# Antibody Fv designs against a NodS family protein

The target is a NodS family protein from Sphingomonadaceae.

Target sequence: MRFRCAGGTLTSMLARHCCQLLAADVSETALKRARNRCHALPNVDFATMQFPRQAPSASGFDLVVLSEVAYYWDDADINRAADWLAGLQSNSVILLVHYILETDYPQTGDEAVEKLLSALGDNVRQCRGDRHEKYRLDLWLKN

Starting Fv, with heavy (HC) and light (LC) chains each numbered sequentially: VH: DVQLQESGPSLVKPSQTLSLTCSVTGDSGTNGAISWIRKFPGNRLEYMGFVLRLGTTKYNPSLKSRISITRDTSKNQYYLDLNSVTTEDTATYYCANYKLYYWGQGTLVTVSA VL: DIVLTQSPATLSVTPGNSVSLSCRASQSISDNLHWYQQKSHESPRLLIKYASTLMSGIPSRFSGSGSGTDFTLSINSVETEDFGMYFCQQERNSSRTFGGGTKLEIK

Structure prediction before any mutation:
């Protein structure tokens, strides 16, 4: 599962490594562009949703990609996202990619990711964390 | 199961520092992140602040100059220090996980000369 | 910041009857409101998260409703173990506040 599609470049790259990929965004315009970029990829489906307020059942996914979403969330939405991720099956992979410099959003990428990790408690374990000048990558496994 | 247990003195004199420990036992729940809450006489609850899994803290602005929340993750213990207490700080103090799903039993601290 | 006003302050009820407890926020908090029960000499217990989601292990006679500024906790057919304090709590706006509580007592 991937949240926030932008122009579909990351979605097309991920599709090569998945049997099935659901790409979701709140923007129909972004989804239309992502569909156009991915039109030759038969394993990619698209849906309009406002995660975490709207979400499919977690039980069908073994990889979730949270790219550039968490710093839009207030504390309650961070907790909703944690509740949803806690419903993933054991050993599901959670990949997080977030810009970490100053933003106009409710919180920074670092704050949002740390709050999400704290809200998940022992439902996840950290496997990898890479920090670059402008972004962070976090890889977690569902326990 | 997660169990949280507050401990510390039950009586503190005005102007001293109130120091409490939250000990976490069991398999899970807090994993490095906890909240402190207090209940005053008269049943008013006040959220005091938190420490997150990687060590970031945030405090209630009304307490900001007086409060410190720290931890020792090797002991799975979390600490509350409240400086310069007055009788108005008399309350039952609770620790809880970050999301407030699991609470300790609470410990009554009386501030009195 | 966001003030939560609970009413009534005290509610007297005969077991078997139904009650509703009110929580009003000073500004919109969407559905970011949680309900706790606290009995004498016990810790607070989370009953309902996000205005209406019943926590696991909480009896189905408890329910929550509301969004925005007006929220209600309902107890259908109050049982003797339900007496105690009830608090609402919000966590929007990066800080957490509690309402003043409603005492549920036997009539």
């Amino acid at each position: 599962m991937r949240f926030r599609c932008a122009g579909g470049t990351l979605t097309s790259m991920l599709a090569r490594h998945c049997c099935q990929l659901l790409a979701a965004d709140v923007s129909e315009t972004a989804l239309k562009r992502a569909r156009n970029r991915c039109h030759a990829l038969p394993n990619v489906d698209f849906a309009t949703m406002q995660f975490p307020r709207q979400a499919p059942s977690a039980s069908g996914f073994d990889l979730v990609v949270l790219s550039e979403v968490a710093y839009y969330w207030d504390d309650a939405d961070i907790n909703r996202a944690a509740d949803w991720l806690a419903g993933l099956q054991s050993n599901s992979v959670i990949l997080l990619v977030h810009y970490i410099l100053e933003t106009d959003y409710p919180q920074t990428g670092d704050e949002a990711v740390e709050k999400l990790l704290s809200a998940l408690g022992d439902n996840v374990r950290q496997c990898r964390g890479d920090r670059h000048e402008k972004y962070r990558l976090d890889l977690w496994l569902k326990n | 199961d997660v169990q949280l247990q507050e401990s510390g003195p039950s009586l503190v004199k005005p102007s001293q520092t109130l120091s409490l420990t939250c000990s976490v036992t069991g398999d899970s729940g807090t994993n490095g992140a906890i909240s402190w809450i207090r209940k005053f006489p008269g049943n008013r609850l006040e959220y005091m602040g938190f420490v997150l899994r990687l060590g970031t803290t945030k405090y209630n602005p009304s307490l900001k100059s007086r409060i410190s929340i720290t931890r020792d993750t090797s002991k799975n213990q979390y600490y509350l220090d409240l400086n310069s207490v007055t009788t108005e700080d008399t309350a039952t103090y609770y620790c809880a996980n970050y999301k407030l799903y699991y609470w300790g039993q609470g410990t009554l601290v009386t501030v009195s000369a | 910041d966001i003030v939560l006003t609970q009413s009534p302050a005290t509610l007297s009820v005969t077991p078997g009857n139904s009650v509703s407890l009110s929580c009003r926020a000073s500004q919109s908090i969407s559905d970011n409101l949680h309900w706790y029960q606290q009995k004498s000499h016990e810790s607070p217990r989370l009953l309902i998260k996000y205005a209406s989601t019943l926590m696991s292990g909480i009896p189905s006679r408890f329910s929550g409703s509301g969004s925005g500024t007006d929220f209600t906790l309902s107890i259908n057919s109050v049982e003797t173990e339900d007496f105690g304090m009830y608090f609402c709590q919000q966590e929007r706006n990066s800080s957490r506040t509690f309402g003043g509580g409603t005492k549920l007592e036997i009539k």

All structures, and every verdict on whether a mutation helps, harms or maintains binding, are computed rather than measured.

## 1. LC Arg92 to Gln

With LC Arg92 to Gln, in CDR-L3, the modelled interface improves. The arginine has no persistent target contact, and the neutral glutamine only grazes target Asp74. Nearby, LC Glu91 gains packing against target Ala76, while HC Leu54 loses its contact with target Leu117. These small shifts do not clearly explain the gain. This design becomes the current lead.

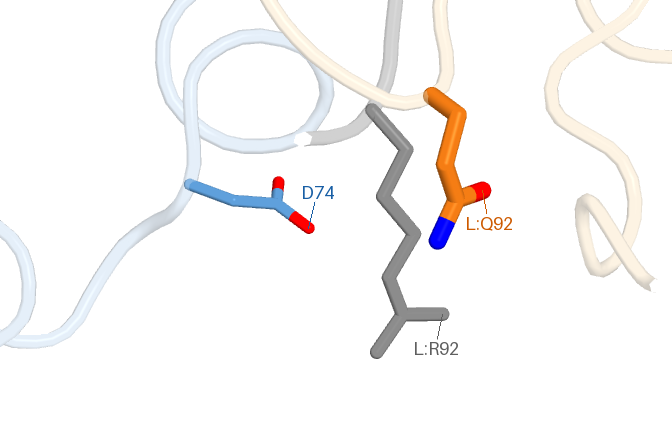
LC Arg92 to Gln beside target Asp74, with the old side chain in gray, the new one in orange and target residues in blue. Each close-up shows one of several predicted models, with close polar atoms joined by dashes; the text follows the consensus of the predictions, so the two can differ.

## 2. HC Tyr98 to Ile and HC Tyr101 to Pro

Computed binding goes down when HC Tyr98 to Ile is paired with HC Tyr101 to Pro in CDR-H3. Tyr98 rests against target Ser118 and Ala119, whereas isoleucine reaches only Ser118. Proline gives up both the hydrogen bond and the packing of Tyr101 with target Asp83. New hydrogen bonds from HC Arg53 and LC Asn32 apparently fail to offset these and other losses. Either mutation could be responsible, and neither is kept.

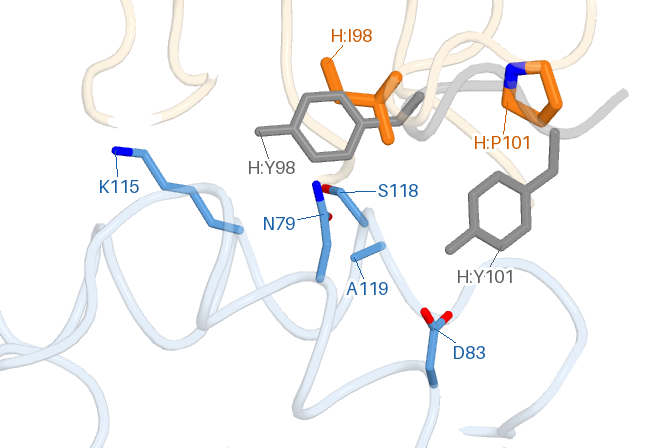
HC Tyr98 to Ile and HC Tyr101 to Pro, with target Asn79, Asp83, Lys115, Ser118 and Ala119.

## 3. LC Glu91 to Thr

LC Glu91 to Thr comes out far behind the current lead in the prediction. The CDR-L3 glutamate lies against target Ala76 and hydrogen-bonds to target Asn79. The shorter, β-branched threonine may neither reach Asn79 nor suit the loop's shape, but the complex is too uncertain to show its contacts. Glu91 stays.

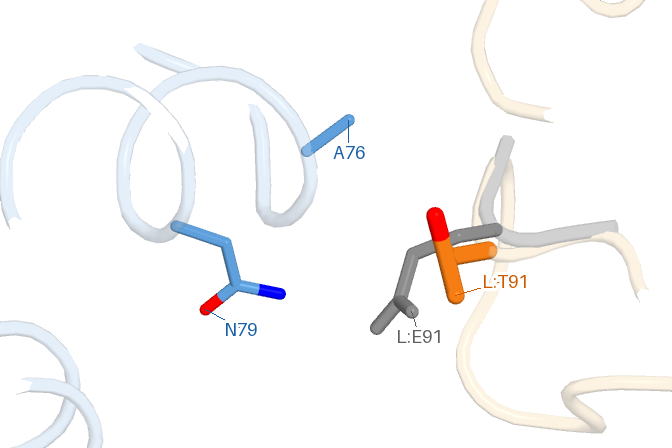
LC Glu91 to Thr, laid onto the earlier design's pose, with target Ala76 and Asn79.

## 4. HC Tyr98 to Ser and LC Glu91 to Phe

The modelled interface deteriorates sharply with HC Tyr98 to Ser and LC Glu91 to Phe, and the Fv has no reliable placement. Serine lacks the ring that covers target Ser118 and Ala119, and the phenylalanine side chain cannot replace the hydrogen bond to target Asn79. Their effects cannot be separated, and both are dropped.

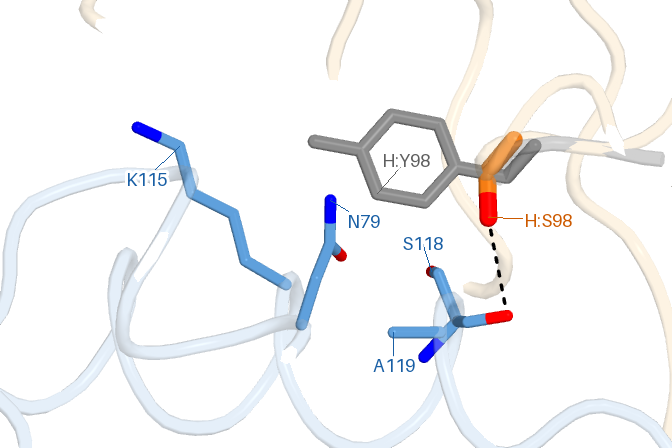
HC Tyr98 to Ser, with target Asn79, Lys115, Ser118 and Ala119.

## 5. HC Tyr98 to Gly and LC Gln92 to Tyr

Combining HC Tyr98 to Gly with LC Gln92 to Tyr sends computed binding steeply down. Glycine removes the side chain facing target Ser118 and Ala119 and may loosen CDR-H3. Tyrosine adds bulk where glutamine only brushes target Asp74. With no dependable model of the complex, neither explanation can be singled out, and the current lead stands.

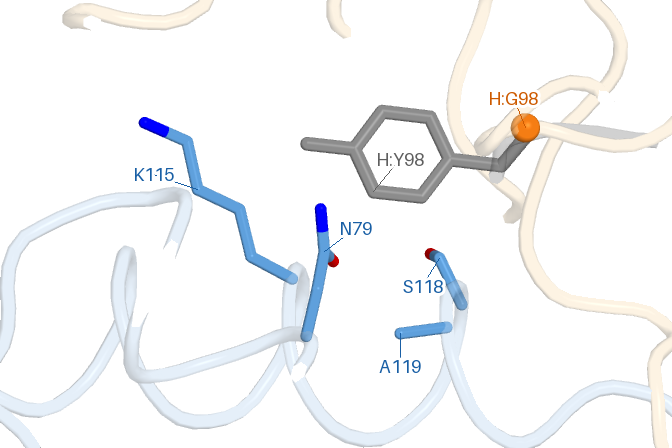
HC Tyr98 to Gly, laid onto the earlier design's pose, with target Asn79, Lys115, Ser118 and Ala119.

## 6. HC Arg53 to Pro

For HC Arg53 to Pro, in CDR-H2, the prediction falls far behind and the binding mode becomes uncertain. The arginine contacts target Leu117 and Ser118, and its backbone hydrogen-bonds to Ser118. Proline has no amide hydrogen and restricts the backbone, so it plausibly disrupts that bond or the loop around it. The mutation is discarded.

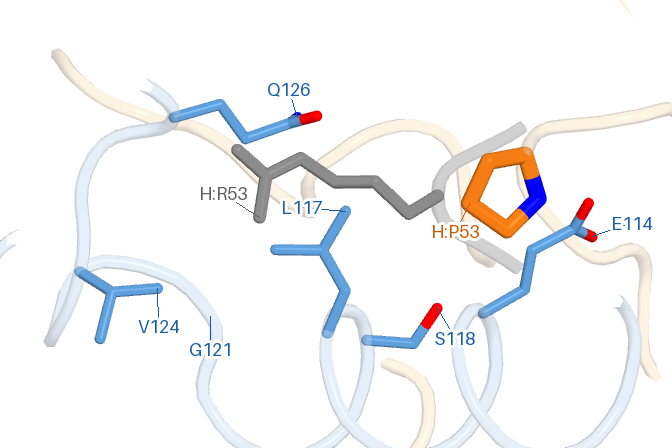
HC Arg53 to Pro, with target Glu114, Leu117, Ser118 and Gly121 among the residues shown.

## 7. HC Ala33 to Pro

HC Ala33 to Pro makes the modelled interface deteriorate severely. The small CDR-H1 alanine sits against target Ser118, and a proline ring may crowd this spot or distort the backbone. The variant cannot be placed on the target with confidence, so Ala33 remains.

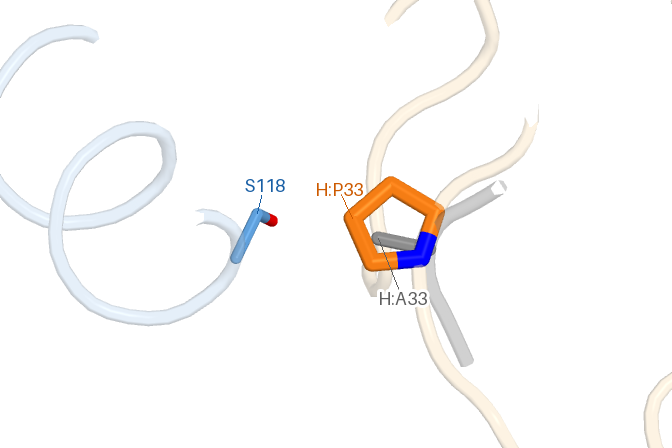
HC Ala33 to Pro, beside target Ser118.

## 8. HC Tyr101 to Arg

Computed binding drops a long way with HC Tyr101 to Arg. The CDR-H3 tyrosine both hydrogen-bonds to target Asp83 and lies against it. Arginine could in principle form a salt bridge, but no trustworthy complex emerges. HC Lys99 and LC Lys49 already pair with Asp83, so a neutral aromatic donor may fit better than another positive charge. Tyr101 is retained.

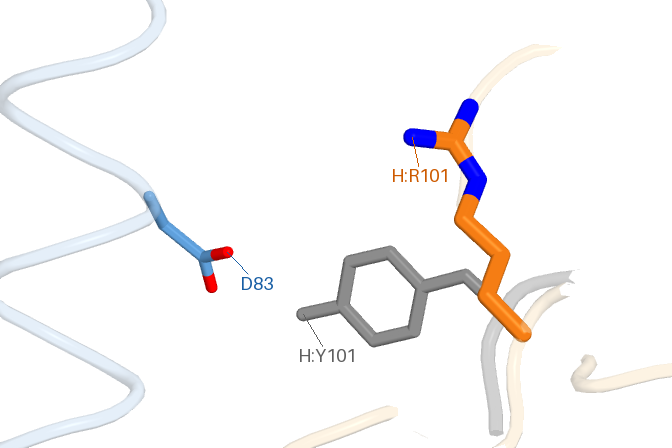
HC Tyr101 to Arg, beside target Asp83.

## 9. LC Ser30 to Tyr

The design carrying LC Ser30 to Tyr comes out well behind in the prediction, with its orientation on the target unresolved. The CDR-L1 serine hydrogen-bonds to target Arg53. Tyrosine also has a hydroxyl, but holds it much farther from the backbone, probably out of position for that bond. Ser30 stays.

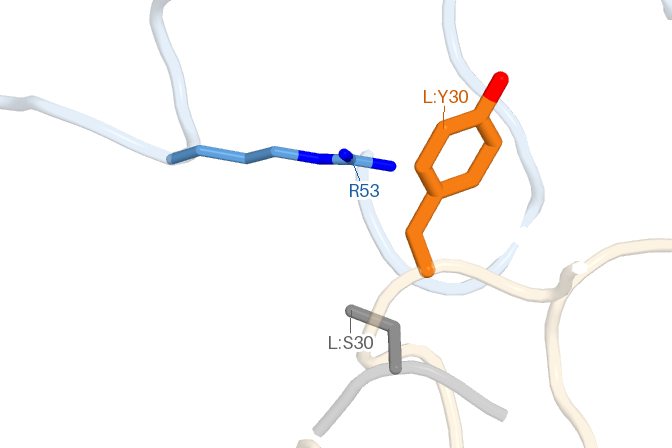
LC Ser30 to Tyr, beside target Arg53.

## 10. HC Arg53 to Met and LC Glu91 to Pro

Together, HC Arg53 to Met and LC Glu91 to Pro raise computed binding greatly. Methionine preserves the packing on target Leu117 and Ser118 and the backbone hydrogen bond to Ser118. At LC position 91, the glutamate's contacts with target Ala76 and Asn79 give way to a backbone-to-backbone hydrogen bond with Ala76. Proline may hold CDR-L3 in a shape that presents its carbonyl, although this design alone cannot divide the credit. Both mutations enter the current lead.

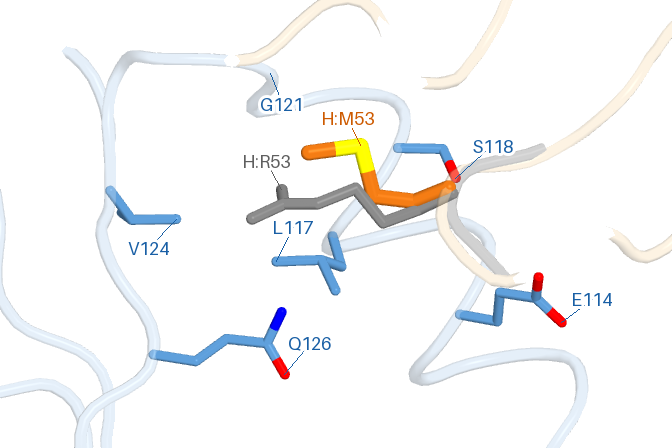
HC Arg53 to Met, with target Glu114, Leu117, Ser118 and Gly121 among the residues shown.

## 11. HC Lys99 to Gln and LC Asn32 to Asp

HC Lys99 to Gln with LC Asn32 to Asp leaves computed binding about the same. In CDR-H3, glutamine trades a salt bridge to target Asp83 for a hydrogen bond, keeping contact with target Ala119 but not Asn79. In CDR-L1, aspartate still touches target Ala76 and replaces a hydrogen bond to target Arg80 with salt bridges to target Arg53 and Arg80. It also lies near the like charge of target Asp74. Gains and losses may cancel, and neither mutation is carried forward.

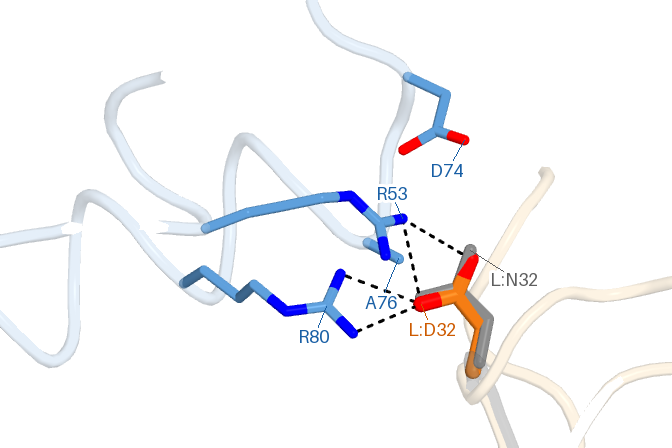
LC Asn32 to Asp, with target Arg53, Asp74, Ala76 and Arg80.

## 12. HC Met53 to Arg

The reversion HC Met53 to Arg comes out roughly level in the prediction. Arginine makes the same contacts with target Leu117 and Ser118 and adds a hydrogen bond to the backbone of target Gly121, while the HC Ser28 backbone gains one to target Asp122. Because this design differs from design 1 only by LC Pro91, it points to the proline as the main source of the gain in design 10. The current lead keeps Met53.

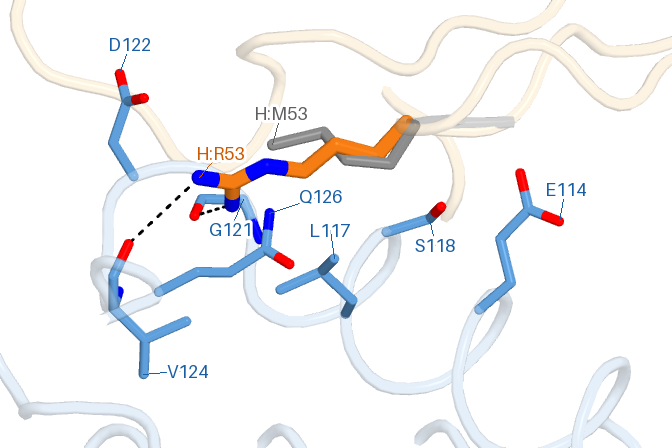
HC Met53 to Arg, with target Leu117, Ser118, Gly121 and Asp122 among the residues shown.

## 13. HC Thr30 to Leu and LC Pro91 to Ser

With HC Thr30 to Leu and LC Pro91 to Ser, the modelled interface deteriorates heavily and no clear binding mode survives. Thr30, in CDR-H1, rests on target Asp122, a poor neighbour for a larger hydrophobic leucine. Serine releases the constraint that may support the backbone bond to target Ala76. Either could account for the loss, and both are set aside.

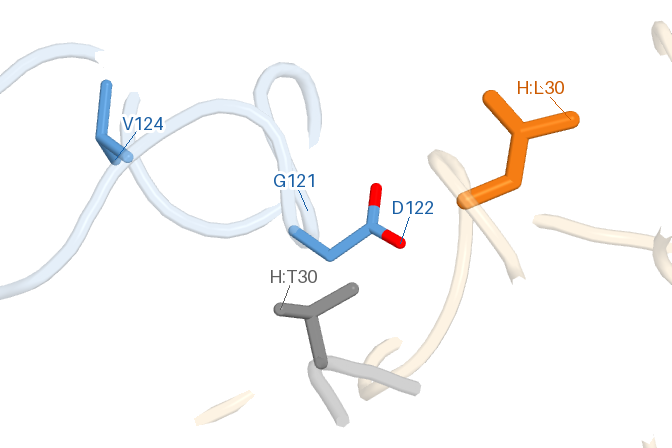
HC Thr30 to Leu, laid onto the earlier design's pose, with target Gly121, Asp122 and Val124.

## 14. LC Ser30 to Gly and LC Pro91 to Tyr

LC Ser30 to Gly plus LC Pro91 to Tyr comes out behind in the prediction. Glycine loses the hydrogen bond to target Arg53. Tyrosine only skims target Asp75, Ala76 and Asn79, without the backbone bond to Ala76. Each position thus gives up a hydrogen bond, and their shares of the decline are unknown. The current lead is unchanged.

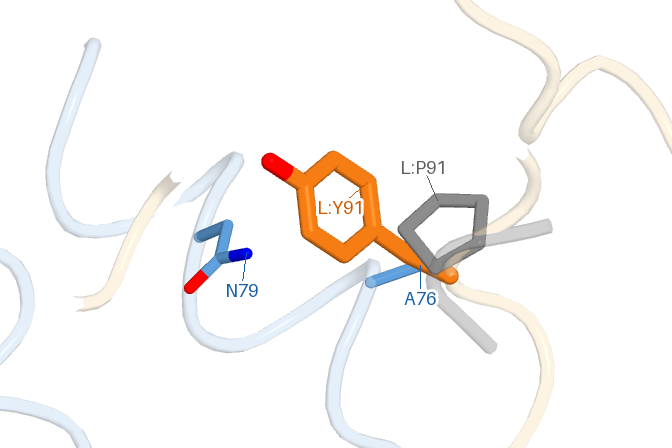
LC Pro91 to Tyr, with target Ala76 and Asn79.

## 15. HC Leu52 to Glu and HC Gly55 to Asp

Computed binding goes down after HC Leu52 to Glu and HC Gly55 to Asp in CDR-H2. Leucine's packing on target Glu114, Lys115 and Ser118 is replaced by a hydrogen bond to Ser118. Aspartate loses glycine's backbone bond to Glu114. HC Leu54 also loses its bond to Glu114 and HC Met53 parts from Ser118, though HC Asn31 now touches target Leu117. Two added carboxylates near Glu114 may push the loop away. Neither is kept.

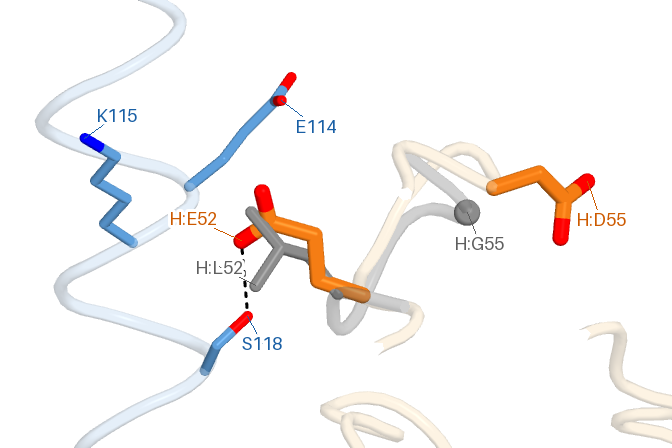
HC Leu52 to Glu and HC Gly55 to Asp, with target Glu114, Lys115 and Ser118.

## The final design and what the target favors

The best design overall is design 10, which carries HC Arg53 to Met, LC Glu91 to Pro and LC Arg92 to Gln. It comes out far ahead of the start in the prediction, with a confidently modelled interface.

Final sequence: VH: DVQLQESGPSLVKPSQTLSLTCSVTGDSGTNGAISWIRKFPGNRLEYMGFVLMLGTTKYNPSLKSRISITRDTSKNQYYLDLNSVTTEDTATYYCANYKLYYWGQGTLVTVSA VL: DIVLTQSPATLSVTPGNSVSLSCRASQSISDNLHWYQQKSHESPRLLIKYASTLMSGIPSRFSGSGSGTDFTLSINSVETEDFGMYFCQQPQNSSRTFGGGTKLEIK

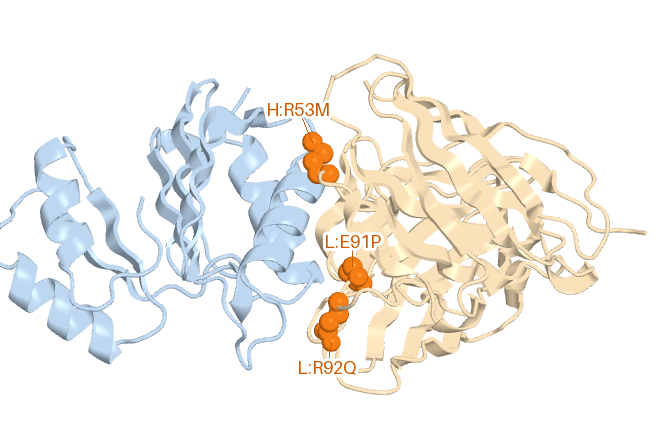
The final complex, with the target in pale blue, the binder in pale orange and side chains that differ from the start as orange spheres.

Along the target helix bearing Asp75 to Asp83, the predictions favor backbone hydrogen bonds from CDR-L3: LC Pro91 to target Ala76, and LC Gln92 and Ser94 to target Asp75. Proline is the preferred residue at LC position 91, and glutamine is preferred to arginine at 92. Target Asp83 is met by the aromatic donor HC Tyr101 and the positive charges of HC Lys99 and LC Lys49. Target Arg53 and Arg80 suit the small polar or acidic LC Ser30, Asp31 and Asn32, with LC Tyr50 lying against Arg80.

Along the helix bearing target Glu114 to Ala119, the predictions favor hydrophobic HC Leu52, a long methionine or arginine at HC position 53, and backbone bonds from HC Leu54, Gly55 and Thr56 to target Glu114. Small HC Ala33 and aromatic HC Tyr98 complete the packing around target Ser118.

The predictions disfavor proline at HC position 33 or 53, arginine at HC 101, threonine at LC 91 and tyrosine at LC 30. On the weaker evidence of paired mutations, they also argue against shrinking HC Tyr98 or adding acidic residues to CDR-H2 near target Glu114.